Scientist: The target is an acyl-CoA thioesterase from the Bacteroidota/Chlorobiota group.

Target sequence: MIVHHTTTYRVRYADTDKMQYMYNGNYLTLFEIGRTELLRACNLPYAELERDGYLLPVMEARVFFKKPAFYDDVLLVECTYKVELKPTILLQYRILRGDELVAEGYTLHTFVDNESRKPIRPPKVFFTAIEEYGKTHGETEEA

Starting minibinder: QKLVVRIEIERRKTPYTDSLRVTVYYADGGFFMVYLVVARDDPKADEKFEEVIREVLEEALSQ

Folding the sequences together gives this model.
Amino acid sequence: MIVHHTTTYRVRYADTDKMQYMYNGNYLTLFEIGRTELLRACNLPYAELERDGYLLPVMEARVFFKKPAFYDDVLLVECTYKVELKPTILLQYRILRGDELVAEGYTLHTFVDNESRKPIRPPKVFFTAIEEYGKTHGETEEA
Amino acid sequence: QKLVVRIEIERRKTPYTDSLRVTVYYADGGFFMVYLVVARDDPKADEKFEEVIREVLEEALSQ
């Protein structure tokens, strides 16, 4: 099962330098927005996960980009998750301006129990939420 | 067809992260960049960064 969600983001003046180019670090912030909104669409927003004692730290992040984003650009932030029974969660991202690929990349996460501060397997509530979302919004799992 | 005029490589280590940024600039004003961030103590950081550099150079020369 593959699930994905697309969020629209308008580049703000605060996101850019004096040349009106988006700061490099802001692409990782766009990835965060993308995954946050995916989980919200699954009825499992980050605030709820944290209240339930689950943390989802980023262990690795990669950005590949070819095109600057400018003030007032409207970007599509796509976040994709291929559901697998693995100890880590790999989220993939594409940032588009119209049909033009501005950037792409990934973040790799592990679940951590907030009380023990130890890595744990992804909780069943996470897979249940993703599976429910996928029934109406998901795609067939890739071969 | 595309002529590479500049390649920038920056490695930065903070108390929490180890990161590599590689940027390729072309004569026509085009560019691309790869940015990889790992945990400060990632035992494979050097290997991962070397792979990124190799991938970037291959991409730059294929243009």
């Amino acid at each position: 099962m593959i699930v994905h969600h697309t969020t629209t983001y308008r580049v703000r003046y605060a996101d850019t330098d004096k040349m009106q180019y988006m700061y490099n670090g802001n692409y990782l912030t766009l990835f965060e927005i993308g995954r946050t909104e995916l989980l919200r669409a699954c009825n499992l927003p980050y605030a709820e996960l944290e209240r339930d004692g689950y943390l989802l730290p980023v262990m690795e992040a990669r950005v590949f980009f070819k095109k600057p984003a400018f003030y007032d650009d409207v970007l599509l932030v796509e976040c994709t998750y291929k559901v697998e029974l693995k100890p880590t969660i790999l989220l993939q991202y594409r940032i588009l301006r119209g049909d033009e690929l501005v950037a792409e990349g990934y973040t790799l996460h592990t679940f951590v129990d907030n009380e023990s501060r130890k890595p744990i397997r992804p909780p069943k509530v996470f897979f249940t939420a993703i599976e429910e979302y996928g029934k109406t919004h998901g795609e067939t799992e890739e071969a | 067809q595309k002529l590479v005029v500049r390649i920038e490589i920056e490695r930065r280590k903070t108390p929490y992260t180890d990161s590599l940024r590689v940027t390729v600039y072309y004569a026509d004003g085009g560019f691309f960049m790869v940015y990889l961030v790992v945990a400060r103590d990632d035992p494979k950081a050097d290997e991962k960064f070397e792979e990124v550099i190799r991938e970037v150079l291959e991409e730059a020369l294929s243009q």

Colleague: All structures and outcomes here come from computer prediction, not measurement.

Scientist: What is the expected binding outcome of M33K in the binder?

Colleague: Probably greatly diminished binding. Met33, on the binder's third strand, rests against the target's Asn24 and Phe65 and forms a backbone hydrogen bond with Phe65. With lysine, no reliable bound arrangement emerges. A charge presumably sits badly beside that aromatic ring.

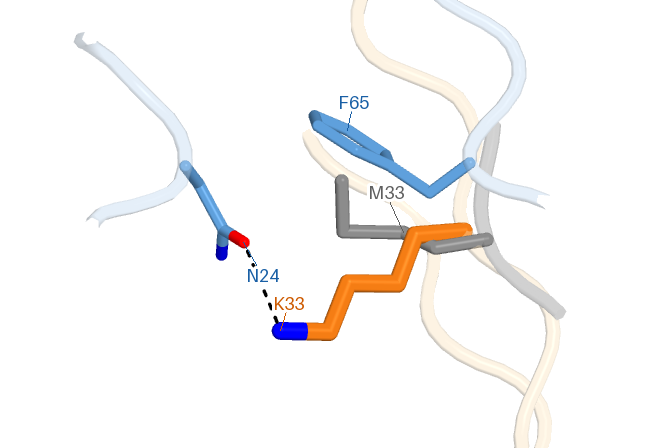
M33K near the target's Asn24 and Phe65, with the old side chain gray, the new one orange and target residues blue. Here and below, any dashes link polar atoms that lie close in one sampled model; the text follows the consensus of the predictions, so the two can differ.

Scientist: Is the predicted effect of Y35L on affinity positive, negative, or null?

Colleague: Positive. Tyr35, on the same strand, lies against the target's Leu28 and hydrogen bonds to Val63, backbone to backbone. Leucine keeps both interactions and adds nonpolar contact with Val63, so it seems to fit this hydrophobic spot better. This design becomes the incumbent, the best so far.

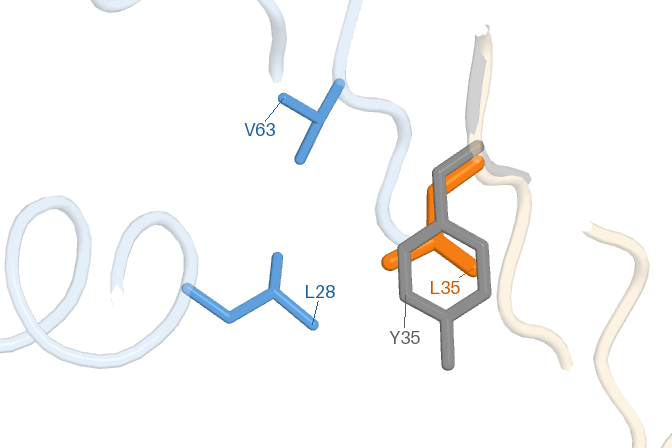
Y35L with the target's Leu28 and Val63.

Scientist: True or false: L36I is predicted to weaken binding.

Colleague: True. Leu36 lies against the target's Glu60 and Arg62, whereas isoleucine only grazes them and Ala61. The binder's Lys48 gains contact with Glu60, but its Ala39 loses a backbone hydrogen bond to the target's Met59. Branching closer to the backbone may spoil the fit, and Leu36 stays.

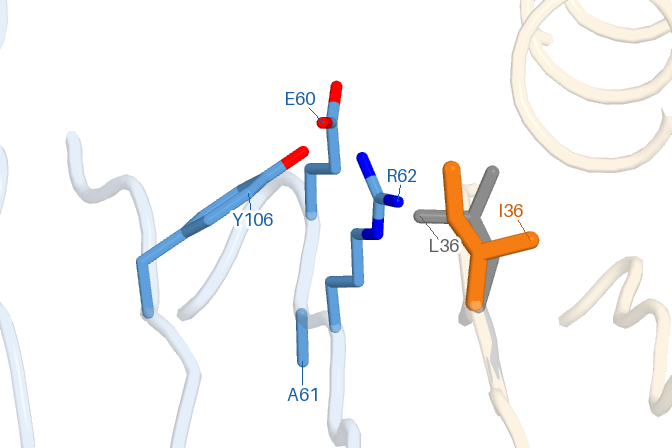
L36I with the target's Glu60, Ala61, Arg62 and Tyr106.

Scientist: Does the V38N design gain or lose affinity compared with the incumbent?

Colleague: It is predicted to lose affinity. Val38 leans on the target's Glu60, while asparagine finds no lasting partner and the binder sits differently. Valine favors strands and asparagine much less so, which may matter here. Val38 is kept.

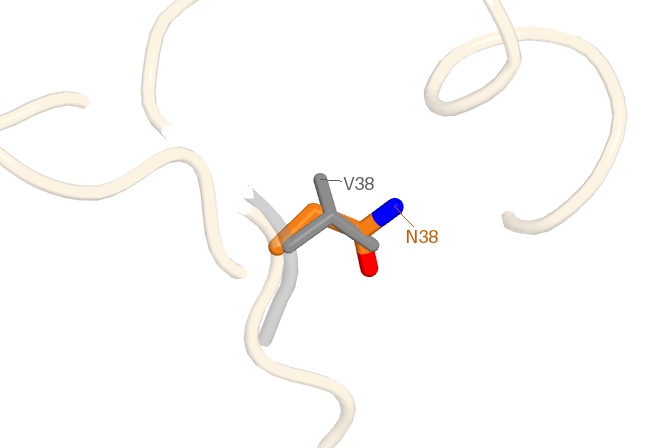
V38N, with the old binder laid onto the new pose.

Scientist: Would F31Y tighten or loosen the grip on the target?

Colleague: Neither, going by the prediction. Phe31, on the third strand, touches the target's Phe65 and Pro68. Tyrosine retains only Phe65, suggesting that the Pro68 contact contributes little. The incumbent stands.

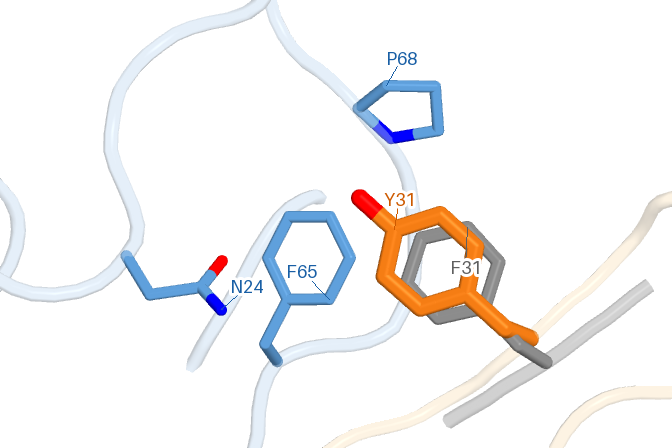
F31Y with the target's Asn24, Phe65 and Pro68.

Scientist: What is the expected outcome of V34L?

Colleague: Probably unchanged binding. Val34 meets the target's Arg62 and Phe64, and leucine meets just Phe64. Either nonpolar side chain apparently serves beside that ring, so valine remains.

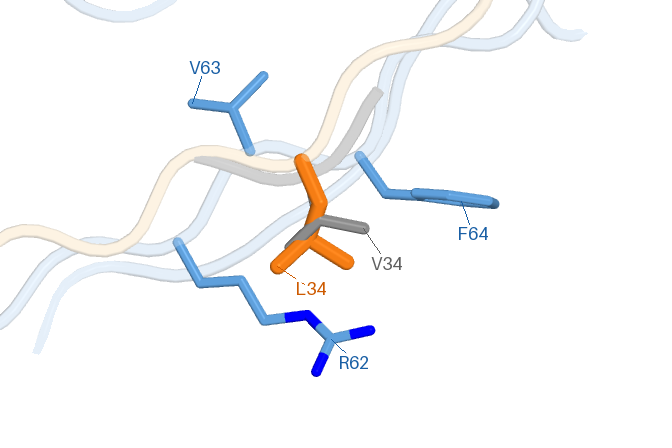
V34L with the target's Arg62, Val63 and Phe64.

Scientist: Is the modelled effect of L36Q positive, negative, or null?

Colleague: Strongly negative. Where leucine rests against the target's Glu60 and Arg62, glutamine still touches Arg62 and hydrogen bonds to both, as well as to Tyr106 and the Ala61 backbone. Meanwhile, the binder's Phe32 comes away from the target's Phe64. New hydrogen bonds must repay the cost of stripping water from polar groups, and these may not. Together with isoleucine, this suggests that both leucine's shape and its nonpolar character matter, and it is retained.

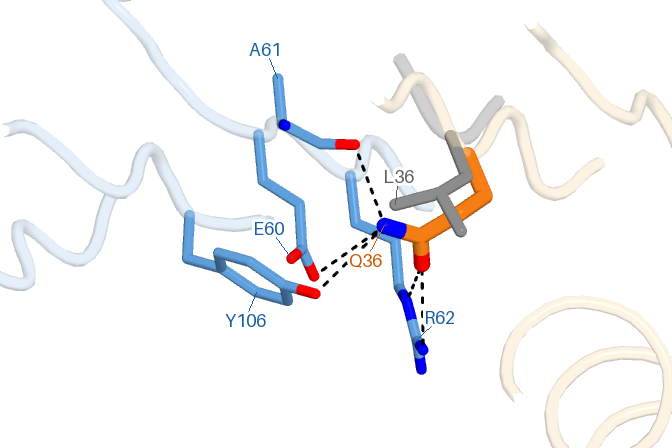
L36Q with the target's Glu60, Ala61, Arg62 and Tyr106.

Scientist: True or false: A39P makes this a weaker binder.

Colleague: True, much weaker in the prediction. Ala39, also on the third strand, forms a backbone hydrogen bond with the target's Met59. Proline replaces it with nonpolar contact, and the neighboring Val38 loses touch with the target's Glu60. Proline has no amide hydrogen and constrains the backbone, so it plausibly distorts the strand. It is discarded.

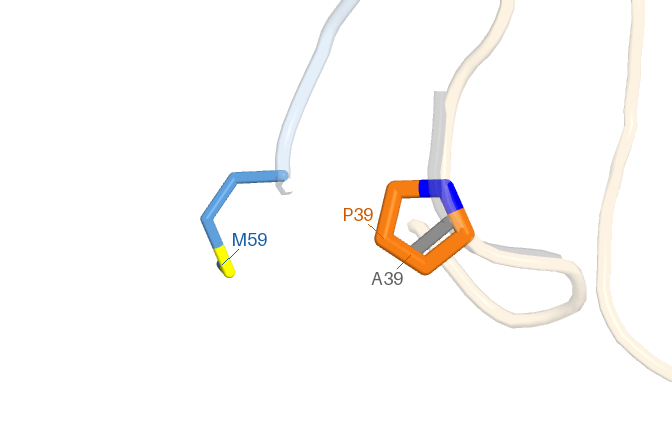
A39P with the target's Met59.

Scientist: Does F32L gain or lose affinity?

Colleague: The prediction is a loss. Phe32 lies against the target's Phe64, but leucine merely brushes Phe65 and Lys66. The binder's Val34 also parts from the target's Arg62. The missing contact between aromatic rings is the likelier cause, since V34L gives up Arg62 without penalty. Phe32 stays.

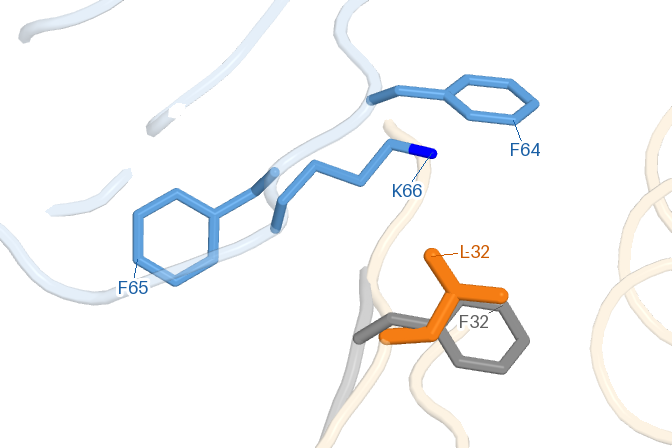
F32L with the target's Phe64, Phe65 and Lys66.

Scientist: Would R21L tighten or loosen the grip?

Colleague: Loosen it, as modelled. At this position on the binder's second strand, arginine and leucine both only skim the target's Asn24, which explains little. The binder's Phe31 does lose contact with the target's Phe65, so the effect may be indirect. Arginine remains.

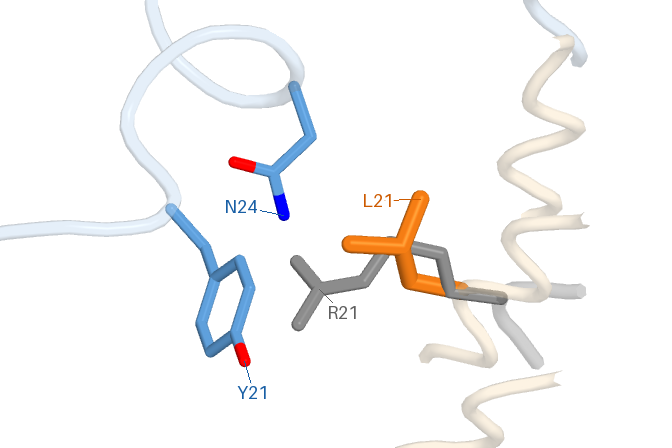
R21L with the target's Tyr21 and Asn24.

Scientist: What outcome is expected for V38A?

Colleague: Probably much weaker binding. Valine's contact with the target's Glu60 disappears, alanine holds on to nothing consistently, and the binder shifts. Since small nonpolar alanine and polar asparagine both fall short, valine's branched bulk seems to help seat the strand. The incumbent keeps it.

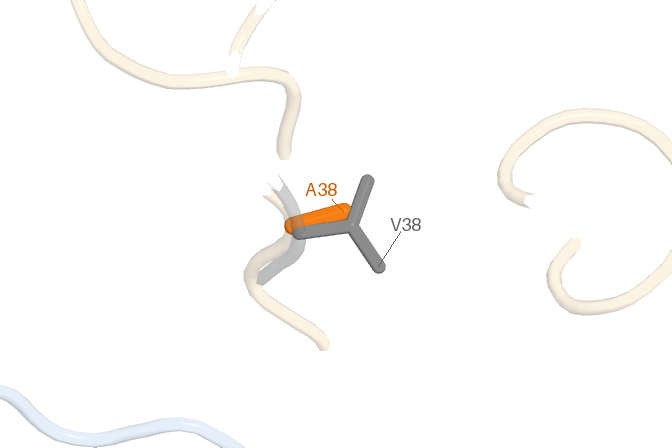
V38A, with the old binder laid onto the new pose.

Scientist: Is the computed effect of E55Y positive, negative, or null?

Colleague: Negative, by a large margin. Glu55, on the binder's helix, forms a salt bridge with the target's Arg62. Tyrosine lies against the target's Phe64 instead. That aromatic contact appears to be a poor substitute for the charge pair, so Glu55 is kept.

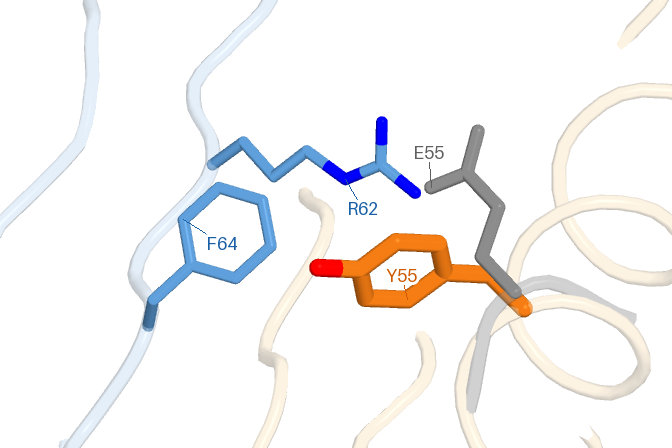
E55Y with the target's Arg62 and Phe64.

Scientist: True or false: L35I weakens predicted binding.

Colleague: True. Isoleucine preserves the backbone hydrogen bond to the target's Val63 but loses leucine's side-chain contacts with Leu28 and Val63. The two residues are isomers, so shape is the likely issue: leucine branches farther out, where it can reach those partners. Leu35 carries on.

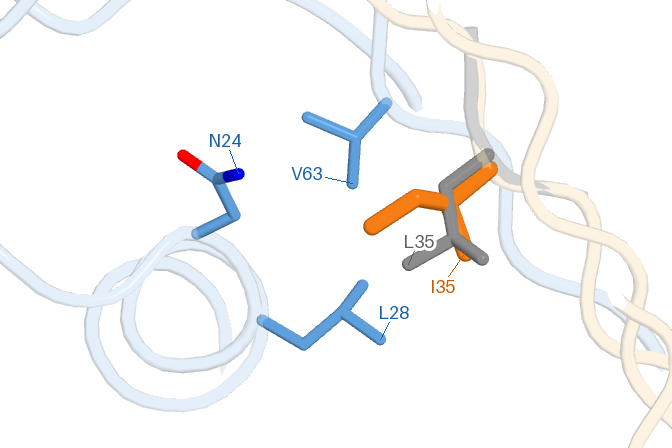
L35I with the target's Asn24, Leu28 and Val63.

Scientist: Does A39L gain or lose affinity compared with the incumbent?

Colleague: It gains predicted affinity. Alanine's backbone hydrogen bond to the target's Met59 gives way to leucine nestling against that residue, plausibly burying more nonpolar surface. Proline makes a similar trade with the opposite result, which points to its backbone constraints rather than the lost bond alone. This design, with Y35L and A39L, is the new incumbent.

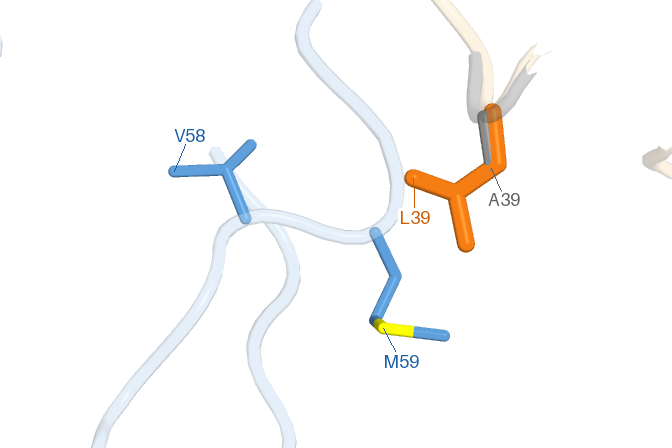
A39L with the target's Val58 and Met59.

Scientist: Would V37Y tighten or loosen the grip?

Colleague: The prediction has it loosening. Val37 forms a backbone hydrogen bond with the target's Ala61. Tyrosine keeps that and reaches the target's Leu28, while the binder's Leu35 loses its own contact there. The large ring may crowd its neighbor, and valine stays.

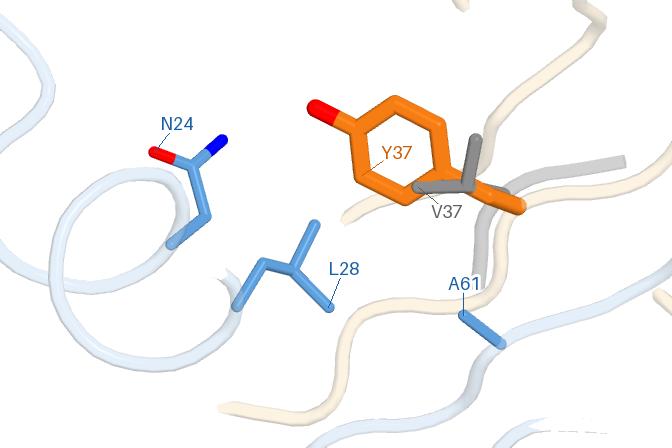
V37Y with the target's Asn24, Leu28 and Ala61.

Scientist: What is the expected outcome of F31M?

Colleague: Probably about the same binding. Methionine touches the target's Phe65 just as phenylalanine does, so this position seems to need no aromatic ring. With nothing gained, Phe31 remains.

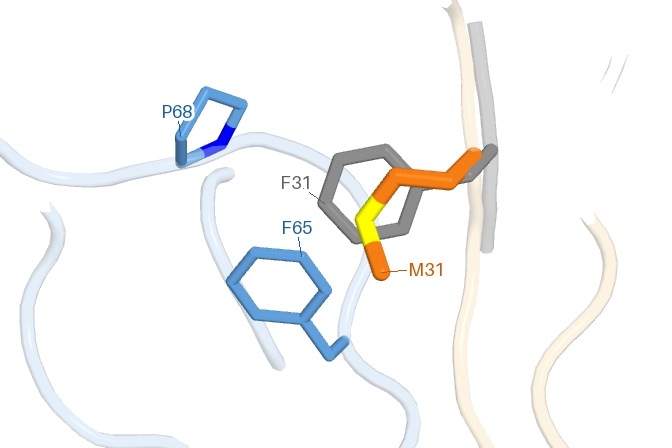
F31M with the target's Phe65 and Pro68.

Scientist: Is the predicted effect of V56A positive, negative, or null?

Colleague: Essentially null. Neither valine nor alanine at this helix position keeps in contact with the target. The binder's Leu35 does slip away from the target's Leu28, so losing that contact alone may not explain the V37Y result. The incumbent is unchanged.

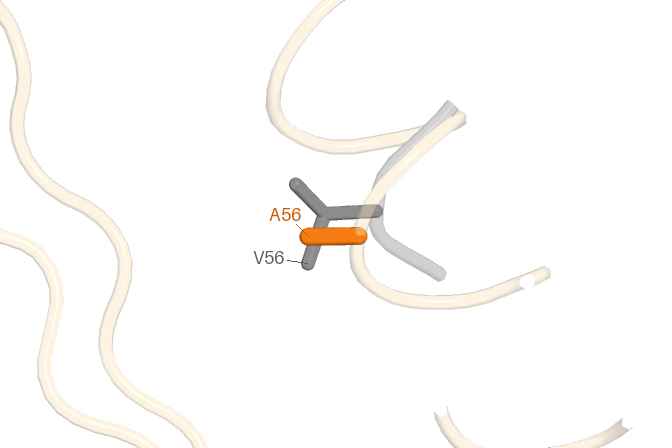
V56A in the binder.

Scientist: True or false: T17F makes this a weaker binder.

Colleague: False; its predicted binding hardly shifts. Thr17, on the second strand, has no consistent partner on the target, and phenylalanine only grazes the target's Val58. That is probably too little contact to matter, and the substitution is not carried forward.

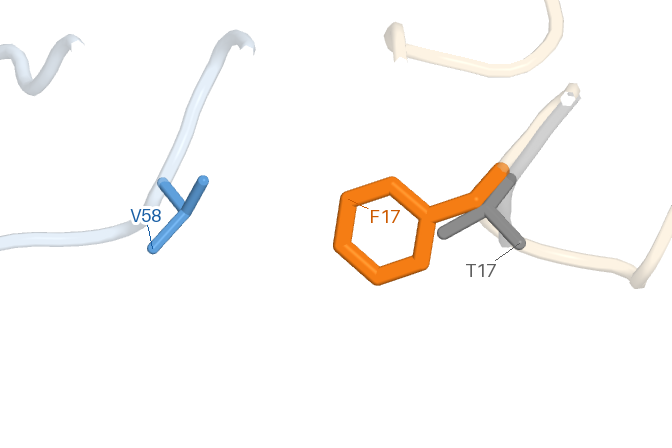
T17F with the target's Val58.

Scientist: Does L39F gain or lose affinity?

Colleague: It is expected to lose affinity. Phenylalanine recovers the backbone hydrogen bond to the target's Met59 but gives up leucine's side-chain contact with it. The rigid ring presumably fits less well, so Leu39 stays.

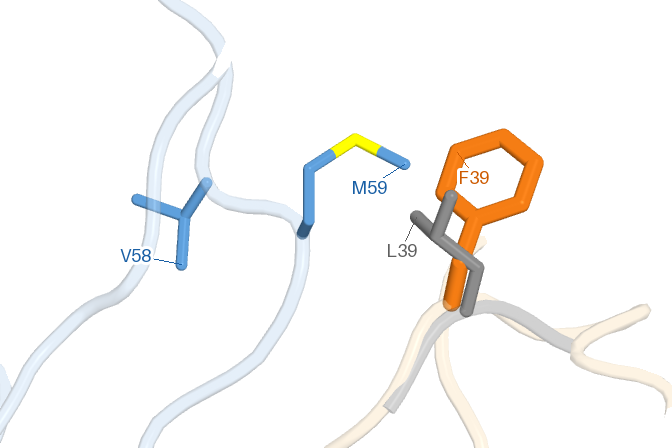
L39F with the target's Val58 and Met59.

Scientist: Which design comes out best overall?

Colleague: The one combining Y35L and A39L, which is predicted to bind far better than the starting design, with a confidently modelled interface.

Final sequence: QKLVVRIEIERRKTPYTDSLRVTVYYADGGFFMVLLVVLRDDPKADEKFEEVIREVLEEALSQ

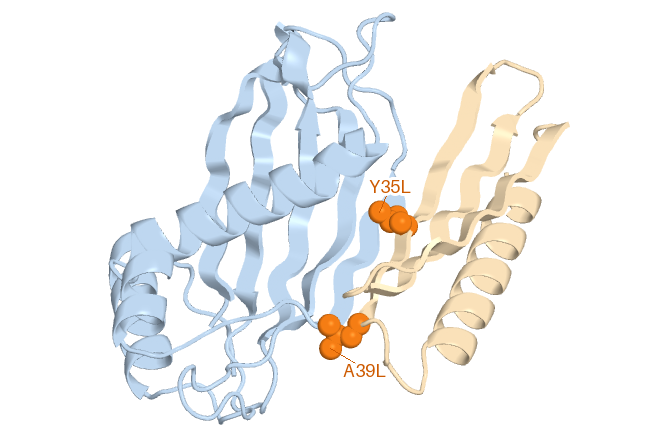
The whole final complex, with the target pale blue, the binder pale orange and the side chains that differ from the start as orange spheres.

Scientist: What does this target want from a binder?

Colleague: The predictions favor a strand running alongside the target's Met59 to Phe65, with backbone hydrogen bonds from binder residues 33, 35 and 37 to Phe65, Val63 and Ala61, respectively.

The favored side chains on that strand are nonpolar and particular in shape. Leucine suits position 35 by the target's Leu28, position 36 across Glu60 and Arg62, and position 39 against Met59. Phenylalanine suits 32 beside the target's Phe64, methionine suits 33 beside Phe65, and valine suits 37 and 38. From the binder's helix, an acidic residue at 55 pairs with the target's Arg62. The binder's Lys48 likewise pairs with the target's Glu60, though it is never substituted. Binder positions 17, 31, 34 and 56 tolerate the replacements tried.

The predictions argue against lysine at 33, glutamine at 36, isoleucine at 35 or 36, alanine or asparagine at 38, and proline at 39. They also disfavor aromatic rings at 37, 39 and 55, and leucine at 21 or 32. Above all, they favor a close nonpolar fit along an undistorted strand, with the salt bridge to the target's Arg62 intact.